# Varying a nanobody against UPF0248 protein RJ40_02325

The target was UPF0248 protein RJ40_02325 from Methanomicrobia, and the sequence used may represent one domain of it. The binder was a nanobody of 119 residues.

Target sequence: MRTSHKLLLRLLHDPDYDFDEVEVTYLDRGAPADRSTVRGSEIRAIEGGHFIVRPEGEEKYIPIHRLIEIRYRGRRLWERAVGGVVLE

Starting nanobody: QVQLQESGGGLVQAGGSLRLSCAASGYISDGVYPGWYRQAPGKEREFVAAIYPSGSTYYADSVKGRFTISRDNAKNTVYLQMNSLKPEDTAVYYCAAITLDSSGKRIYWGQGTQVTVSS

Here is the predicted structure of the unmutated complex.
């Protein structure tokens, strides 16, 4: 299981974390800078290899391998590594 | 409203096994994530195991390889098979269900069941 996937599960299941304070950025071809950000409150499901969002009433299926950043309360917790580097 | 009822707790010798059950009534939506948590005396409640709608599972490092979460959708029941029990596993075990909806994350808790592992 990918590190980003494990982190999302931790943020979802850990009662000390407010999932609504999570921000997830993913690759989104055609969007400004080819990326989009959603809040945890916009996530409707986390399934094996993807998550489902409904930011404006339309369901969108996002593969977890497209994640590029996870933030919690403004702090970066995870970033997709360029050459294996993770920043925090 | 989701109601959760744990059963199967008790006293067991170290190295032994125990199976916990959690019966749920009234699932709210598709985004229901059942799981197990535990709280030892003097410690904070901690995550133990969760199961996804897809059937995939996730475990705390301290129980991985010893505990198995499973479910029976026909019975609306989630199980925790606990093998190779250690005194450190002594805790109140809570069933929980996490829901995701337009209002965000919500957690529904069971009342807890005591597990005591004697040396």
């Amino acid at each position: 299981m990918r590190t980003s996937h494990k982190l999302l599960l931790r943020l979802l299941h850990d009662p000390d974390y407010d999932f609504d304070e999570v921000e997830v950025t993913y690759l989104d071809r055609g969007a400004p800078a080819d990326r989009s950000t959603v809040r945890g409150s916009e996530i409707r499901a986390i399934e094996g290899g993807h998550f489902i969002v409904r930011p404006e009433g339309e369901e969108k299926y996002i593969p977890i391998h497209r994640l590029i950043e996870i933030r919690y309360r403004g702090r970066r917790l995870w970033e997709r590594a360029v050459g294996g580097v993770v920043l925090e | 409203q989701v109601q959760l009822q744990e059963s199967g707790g008790g006293l067991v010798q170290a190295g032994g096994s125990l199976r916990l059950s959690c019966a749920a009534s009234g699932y709210i939506s598709d985004g229901v994530y059942p799981g197990w948590y535990r709280q030892a005396p003097g410690k904070e409640r901690e995550f133990v195991a969760a199961i996804y709608p897809s059937g995939s599972t996730y475990y705390a490092d301290s129980v991985k390889g010893r505990f198995t979460i499973s479910r029976d959708n026909a019975k609306n029941t989630v199980y925790l098979q606990m093998n190779s029990l250690k005194p450190e596993d002594t805790a109140v075990y809570y069933c929980a269900a996490i829901t995701l909806d337009s209002s965000g994350k919500r957690i529904y808790w069971g009342q807890g069941t005591q597990v005591t592992v004697s040396s």

The site on the target comprised a helix bearing Leu9, Leu12 and His13, the following stretch from Asp14 to Asp20, and a strand running from Arg44 to Glu47. Residues are numbered sequentially along each chain, without an antibody numbering scheme.

All structures were computer models, and every effect on binding was predicted from them rather than measured. Each mutant was compared with its parent, the best design up to that point.

## K105L

Lys105 in the binder's CDR3, which hydrogen-bonded to the backbone of target Leu12 and Tyr17 and lay against Leu12 and Phe19, became leucine. Computed binding went down. The mutant could not be placed reliably on the target. Leucine offers a hydrophobic surface but no side-chain donor, so losing the hydrogen bonds was the likely cause.

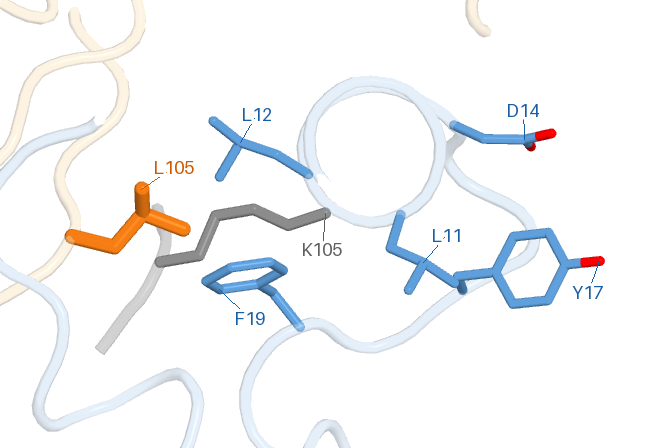
K105L beside target Leu12, Tyr17 and Phe19, with the old side chain in gray, the new one in orange and target residues in blue. Each close-up shows one of several predicted models, with close polar atoms joined by dashes; the description keeps to bonds found in a majority of the models.

## I98F

Phenylalanine replaced Ile98, a CDR3 residue resting on target Leu12 and His13. Predicted binding was essentially unchanged, and the parent stayed. The ring touched the same pair. Binder Ser54 gained hydrogen bonds to target Glu47, and binder Tyr33 moved its bond from the target backbone at Ile46 to Arg44, apparently without net benefit.

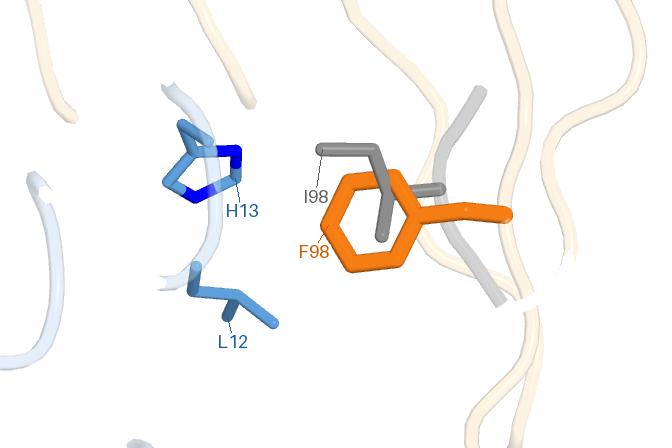
I98F with target Leu12 and His13.

## G31E+S102D

Two acidic residues went in, replacing Gly31 in CDR1, which grazed target Arg44, and Ser102 in CDR3, which grazed target Ser41. The modelled interaction was about as strong as before, so neither was kept. Binder Asp102 formed a salt bridge with target Arg44, while Glu31 remained marginal. Exposed ion pairs often only repay the cost of shedding water, as may have happened here.

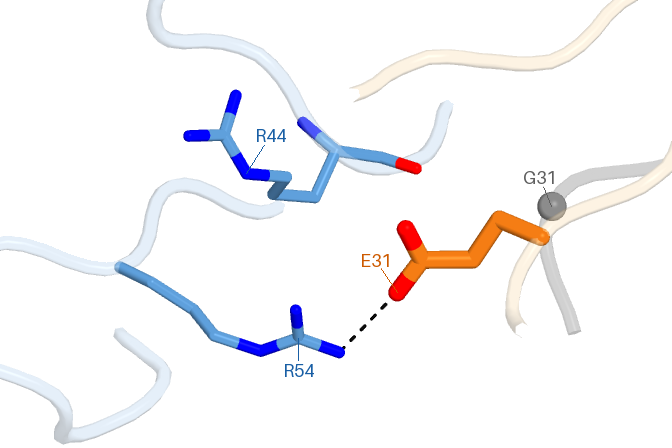
G31E with target Arg44 and Arg54.

## G104S+K105V

Binder Gly104, at the fringe of target Asp20 and Ser41, became serine, and Lys105, bonded to the target backbone at Leu12 and Tyr17, became valine. The pair reduced predicted binding. No dependable model of the complex emerged. Valine, like leucine, cannot supply lysine's hydrogen bonds, although the loss of a flexible glycine may also have contributed.

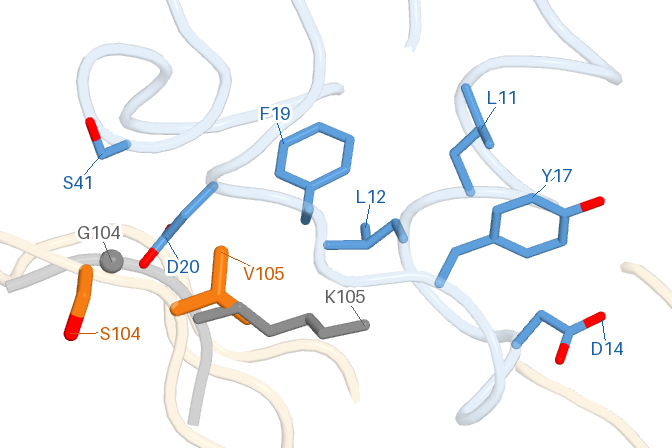
G104S+K105V with target Leu12, Tyr17, Phe19, Asp20 and Ser41.

## L100F

Leu100 in CDR3 sat among target Leu12, Phe19 and Arg44 and was changed to phenylalanine. Computed binding held roughly level, leaving the parent in place. The ring still met Leu12 and Phe19 and reached target Ile43 instead of Arg44. This patch seemed to accept a larger hydrophobic group without rewarding it.

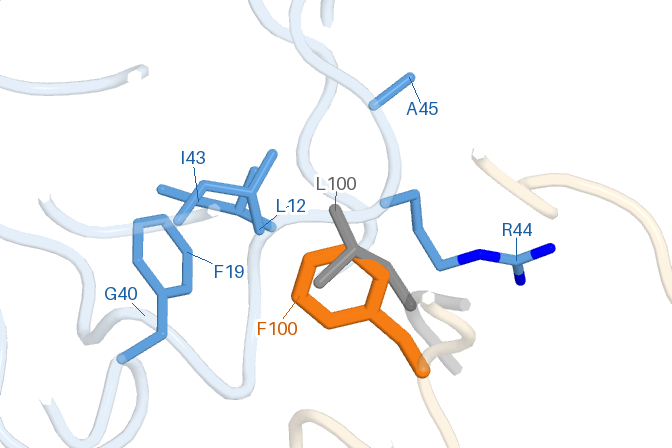
L100F with target Leu12, Phe19, Ile43 and Arg44.

## S54N+S102G

Ser54 in CDR2, lightly touching target Glu47 and Gly48, became asparagine, while binder Ser102, near target Ser41, became glycine. There was little difference in predicted binding, and both changes were dropped. Binder Ser103 and Gly104 gained backbone hydrogen bonds with target Ser41, but binder Lys105 lost its bond to target Tyr17. Gains and losses along the loop may have cancelled.

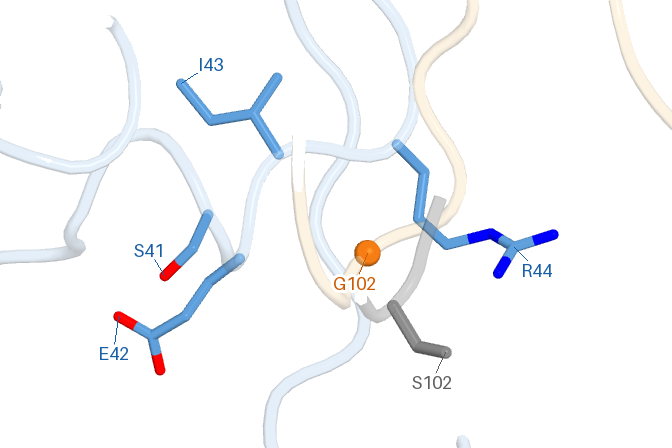
S102G with target Ser41, Glu42, Ile43 and Arg44.

## Y52F

This change removed the hydroxyl from Tyr52, a CDR2 residue leaning on target Leu9. The modelled interaction got weaker, and the mutant's placement was uncertain. The parent's contacts did not explain this, since phenylalanine should be capable of the same packing.

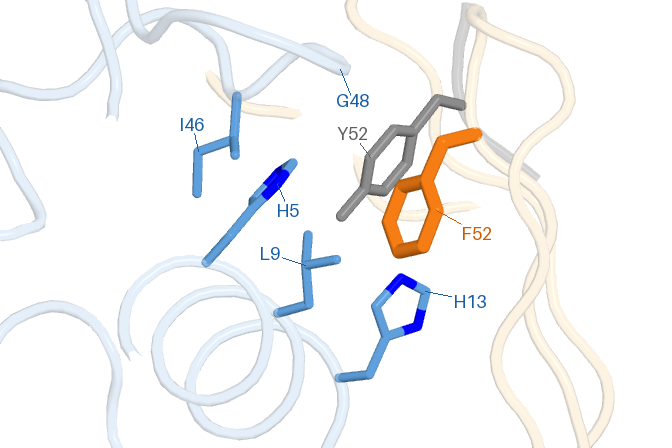
Y52F with target Leu9, His13 and Ile46.

## L100D

Aspartate took the place of binder Leu100 against target Leu12, Phe19 and Arg44. Predicted binding was reduced, with no trustworthy bound arrangement. Despite the nearby arginine, a charge was probably costly on a hydrophobic patch that had accepted both leucine and phenylalanine.

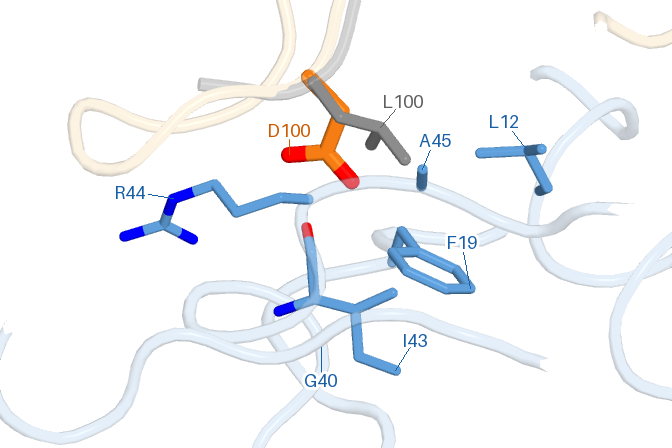
L100D laid onto the parent's pose, with target Leu12, Phe19 and Arg44.

## A50S

Ala50 in CDR2, in contact with target His13, became serine. Computed binding stayed about the same, and alanine was retained. The new hydroxyl hydrogen-bonded to His13, a bond perhaps worth no more than those to water that it replaced.

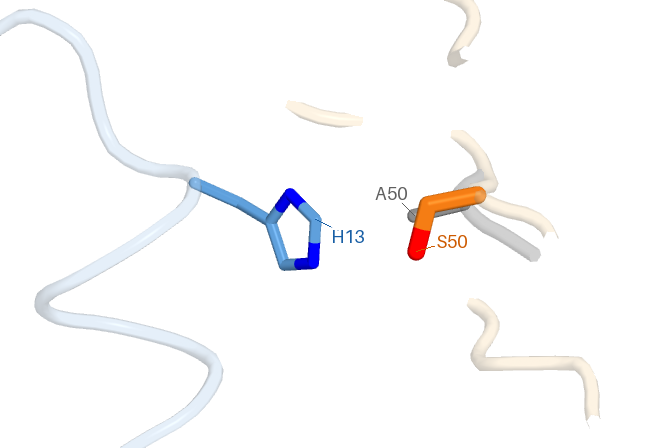
A50S with target His13.

## I98L

Still in the starting design, binder Ile98 was changed to its isomer leucine where it met target Leu12 and His13. Computed binding went up sharply, and this mutant became the parent.

Leu98 touched the same two residues. Binder Tyr52 shifted from target Leu9 to Glu47, binder Ser54 bonded to Glu47, and binder Tyr33 bonded to the backbone of target Arg44. Similar bonds had appeared with I98F, so they were unlikely to be the whole reason. Leucine branches farther from the backbone than isoleucine, and that shape may have seated the nanobody better on the helix.

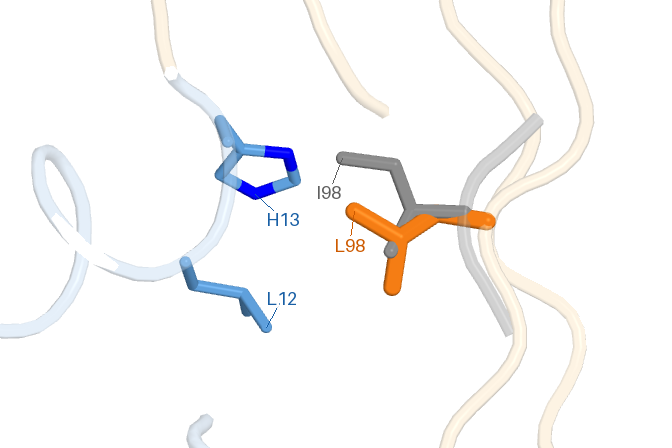
I98L with target Leu12 and His13.

## Y33L+K105R

Tyr33 in CDR1, which contacted target Leu12 and Ala45 and bonded to the Arg44 backbone, became leucine. Binder Lys105, now bonded to the target backbone at Leu11, Leu12, Asp14 and Tyr17, became arginine. Predicted binding was improved, and both changes were carried forward.

Leu33 only brushed the target. Arg105 bonded to the backbone of target Leu12 and Tyr17, lay against Phe19 and used its own backbone to bond to Asp20. Arginine's broad, positively charged tip plausibly suited the carbonyls at the end of the helix, but neither change was tested alone.

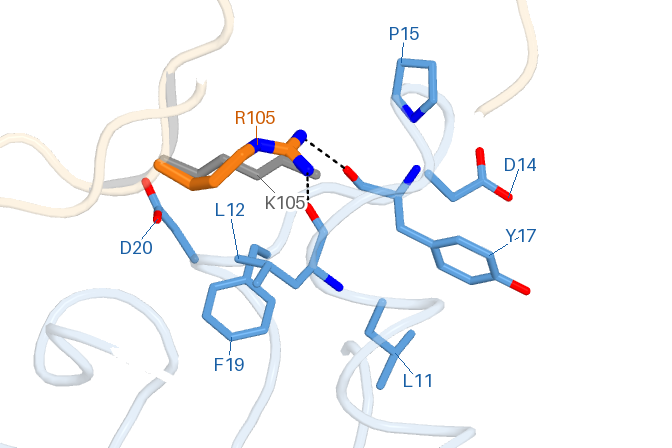
K105R with target Leu12, Asp14, Tyr17, Phe19 and Asp20.

## L33H+Y58L

Histidine replaced binder Leu33, which skimmed target Leu12 and His13, and leucine replaced Tyr58 in CDR2, which covered target Leu9 and His13. The modelled interaction became much weaker. His33 made only a glancing contact with target Arg44, while Leu58 kept Leu9 but lost His13. Less cover over the helix, a more polar residue at position 33, or both could have been responsible.

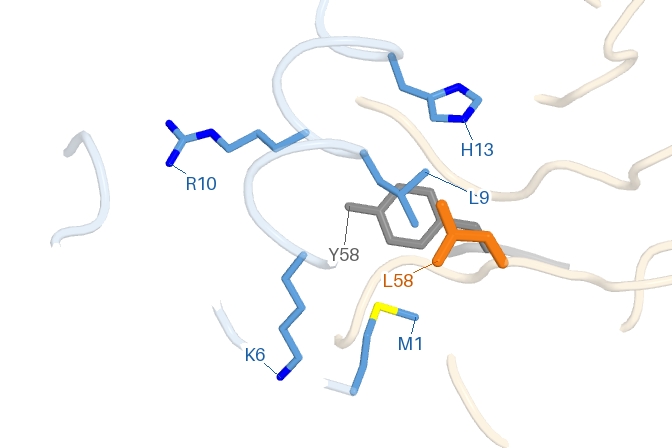
Y58L with target Lys6, Leu9, Arg10 and His13.

## Y52G+Y58G

Two CDR2 tyrosines became glycine. In this parent, Tyr52 hydrogen-bonded to target His13 and rested on Glu47, while Tyr58 lay over target Leu9 and His13. Computed binding went down steeply, and no convincing complex was obtained. Removing both rings probably stripped away much of the surface around His13 and may also have loosened the loop.

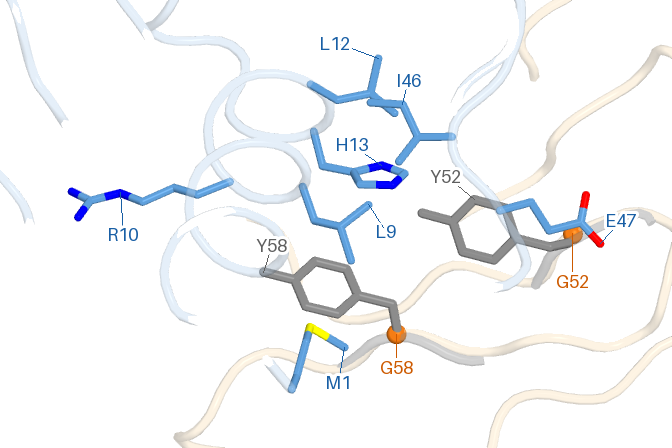
Y52G+Y58G laid onto the parent's pose, with target Leu9, His13 and Glu47.

## G31F+R106S

Binder Gly31 became phenylalanine and Arg106 in CDR3 became serine. Neither old residue had a consistent contact with the target. The modelled interaction got stronger, making this mutant the parent.

Phe31 settled against Ala45 and Ile46 on the target strand. Binder Pro53 also gained contact with target Glu47, and binder Leu100 with Ala45, while Ser106 found no regular partner. Added hydrophobic coverage of the strand was a plausible reason, though an indirect effect of R106S could not be excluded.

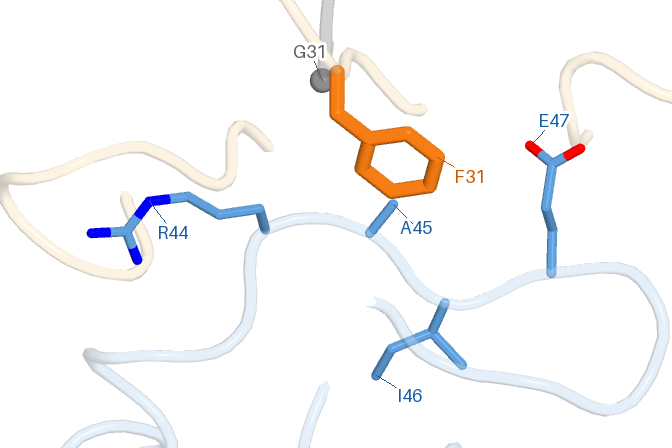
G31F with target Arg44, Ala45, Ile46 and Glu47.

## L98I+G104A

Binder Leu98, on target Leu12 and His13, returned to isoleucine, and binder Gly104, just within reach of target Asp20 and Ser41, became alanine. Predicted binding was greatly reduced. Ile98 kept both partners, but binder Phe31 lost target Ile46, and binder Tyr52 and Pro53 lost Glu47. This fitted the idea that position 98 set how the other loops met the strand, although Ala104 may have shared the blame.

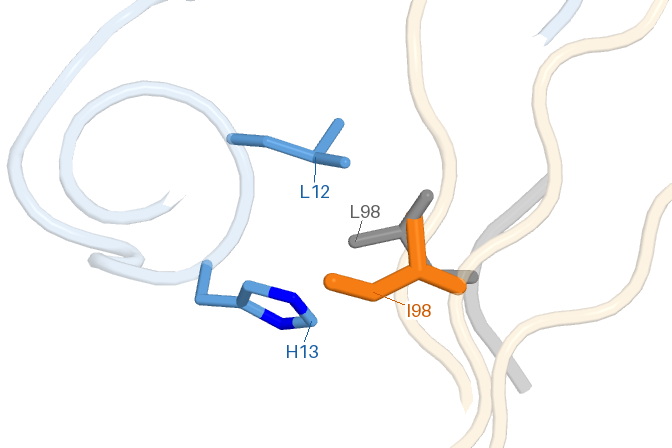
L98I with target Leu12 and His13.

## S102Y

Tyrosine replaced binder Ser102, which in this parent scarcely reached target Arg44. Computed binding went down by a large margin. Yet Tyr102 contacted target Glu42, Ile43, Arg44, Val53 and Arg54 and hydrogen-bonded to Glu59, while binder Phe31 lost target Ile46. Aspartate and glycine had been tolerated here in earlier double mutants, so the bulky ring may have gained its contacts at the expense of the overall fit.

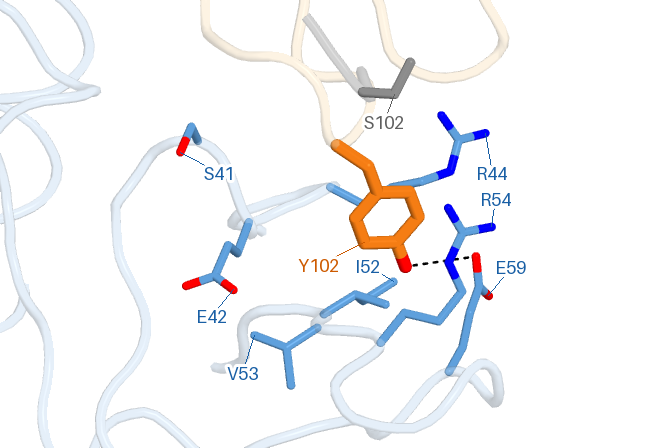
S102Y with target Glu42, Arg44, Val53, Arg54 and Glu59.

## S103N+R105W

Binder Ser103, at the edge of target Asp20, became asparagine. Binder Arg105, which bonded to the target backbone at Leu12, Asp14 and Tyr17 and lay on Leu12 and Phe19, became tryptophan. The result was a weaker modelled interaction.

Asn103 stayed peripheral. Trp105 kept the hydrophobic contacts but bonded to the target backbone at Gly40 and Ile43 instead, and binder Phe31, Pro53 and Leu98 each lost some packing. As with leucine and valine, giving up the bonds at the helix end was a likely cost, though the two changes were not separated.

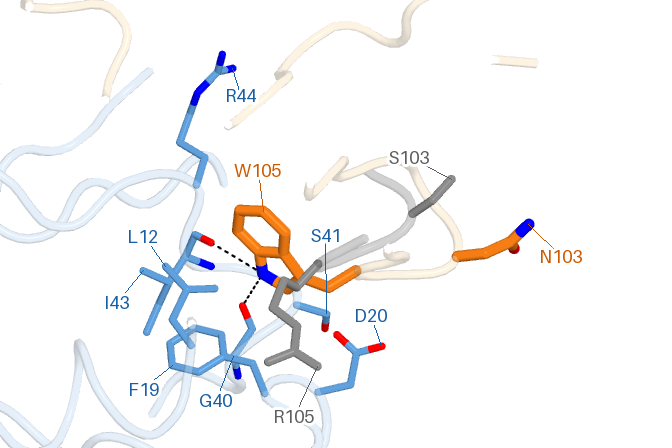
S103N+R105W with target Leu12, Phe19, Asp20, Gly40 and Ile43.

## G31F+Y33L+I98L+K105R+R106S

The best design overall combined I98L, Y33L+K105R and G31F+R106S. Its predicted binding was greatly improved over the start, and its interface was modelled with confidence.

Final nanobody: QVQLQESGGGLVQAGGSLRLSCAASGYISDFVLPGWYRQAPGKEREFVAAIYPSGSTYYADSVKGRFTISRDNAKNTVYLQMNSLKPEDTAVYYCAALTLDSSGRSIYWGQGTQVTVSS

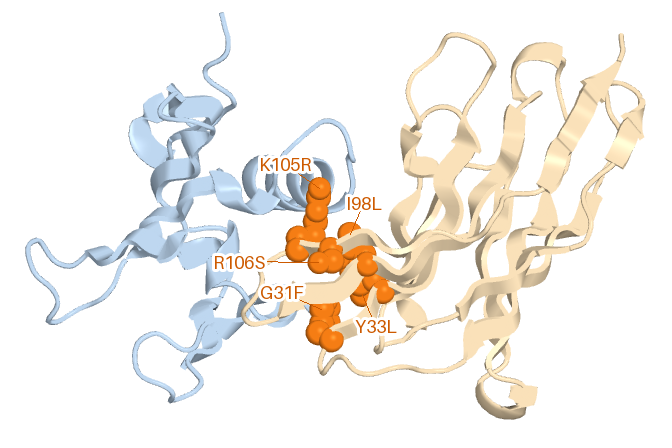
The whole final complex, with the target in pale blue, the binder in pale orange and side chains that differ from the start as orange spheres.

## What this target wants from a binder

The predictions favored a close fit around target Leu12 and His13. The clearest preference was for leucine at binder position 98, over isoleucine or phenylalanine. They also favored a hydrophobic residue at position 100 and a long, positively charged donor at 105, lysine or arginine, to meet the target backbone where the helix ends.

Target His13 was surrounded by the binder's aromatic Tyr52 and Tyr58, together with framework Tyr37 and Phe47, which were never varied. Phenylalanine at binder position 31 extended the interface onto the target strand, although it, like Leu33, Arg105 and Ser106, was favored only as part of a pair.

The models argued against aspartate at binder position 100, hydrophobic replacements at 105, a bulky ring at 102 and replacing the CDR2 tyrosines at 52 and 58. Extra salt bridges or hydrogen bonds did not by themselves raise predicted binding, which seemed to depend more on side-chain shape at the center of the site.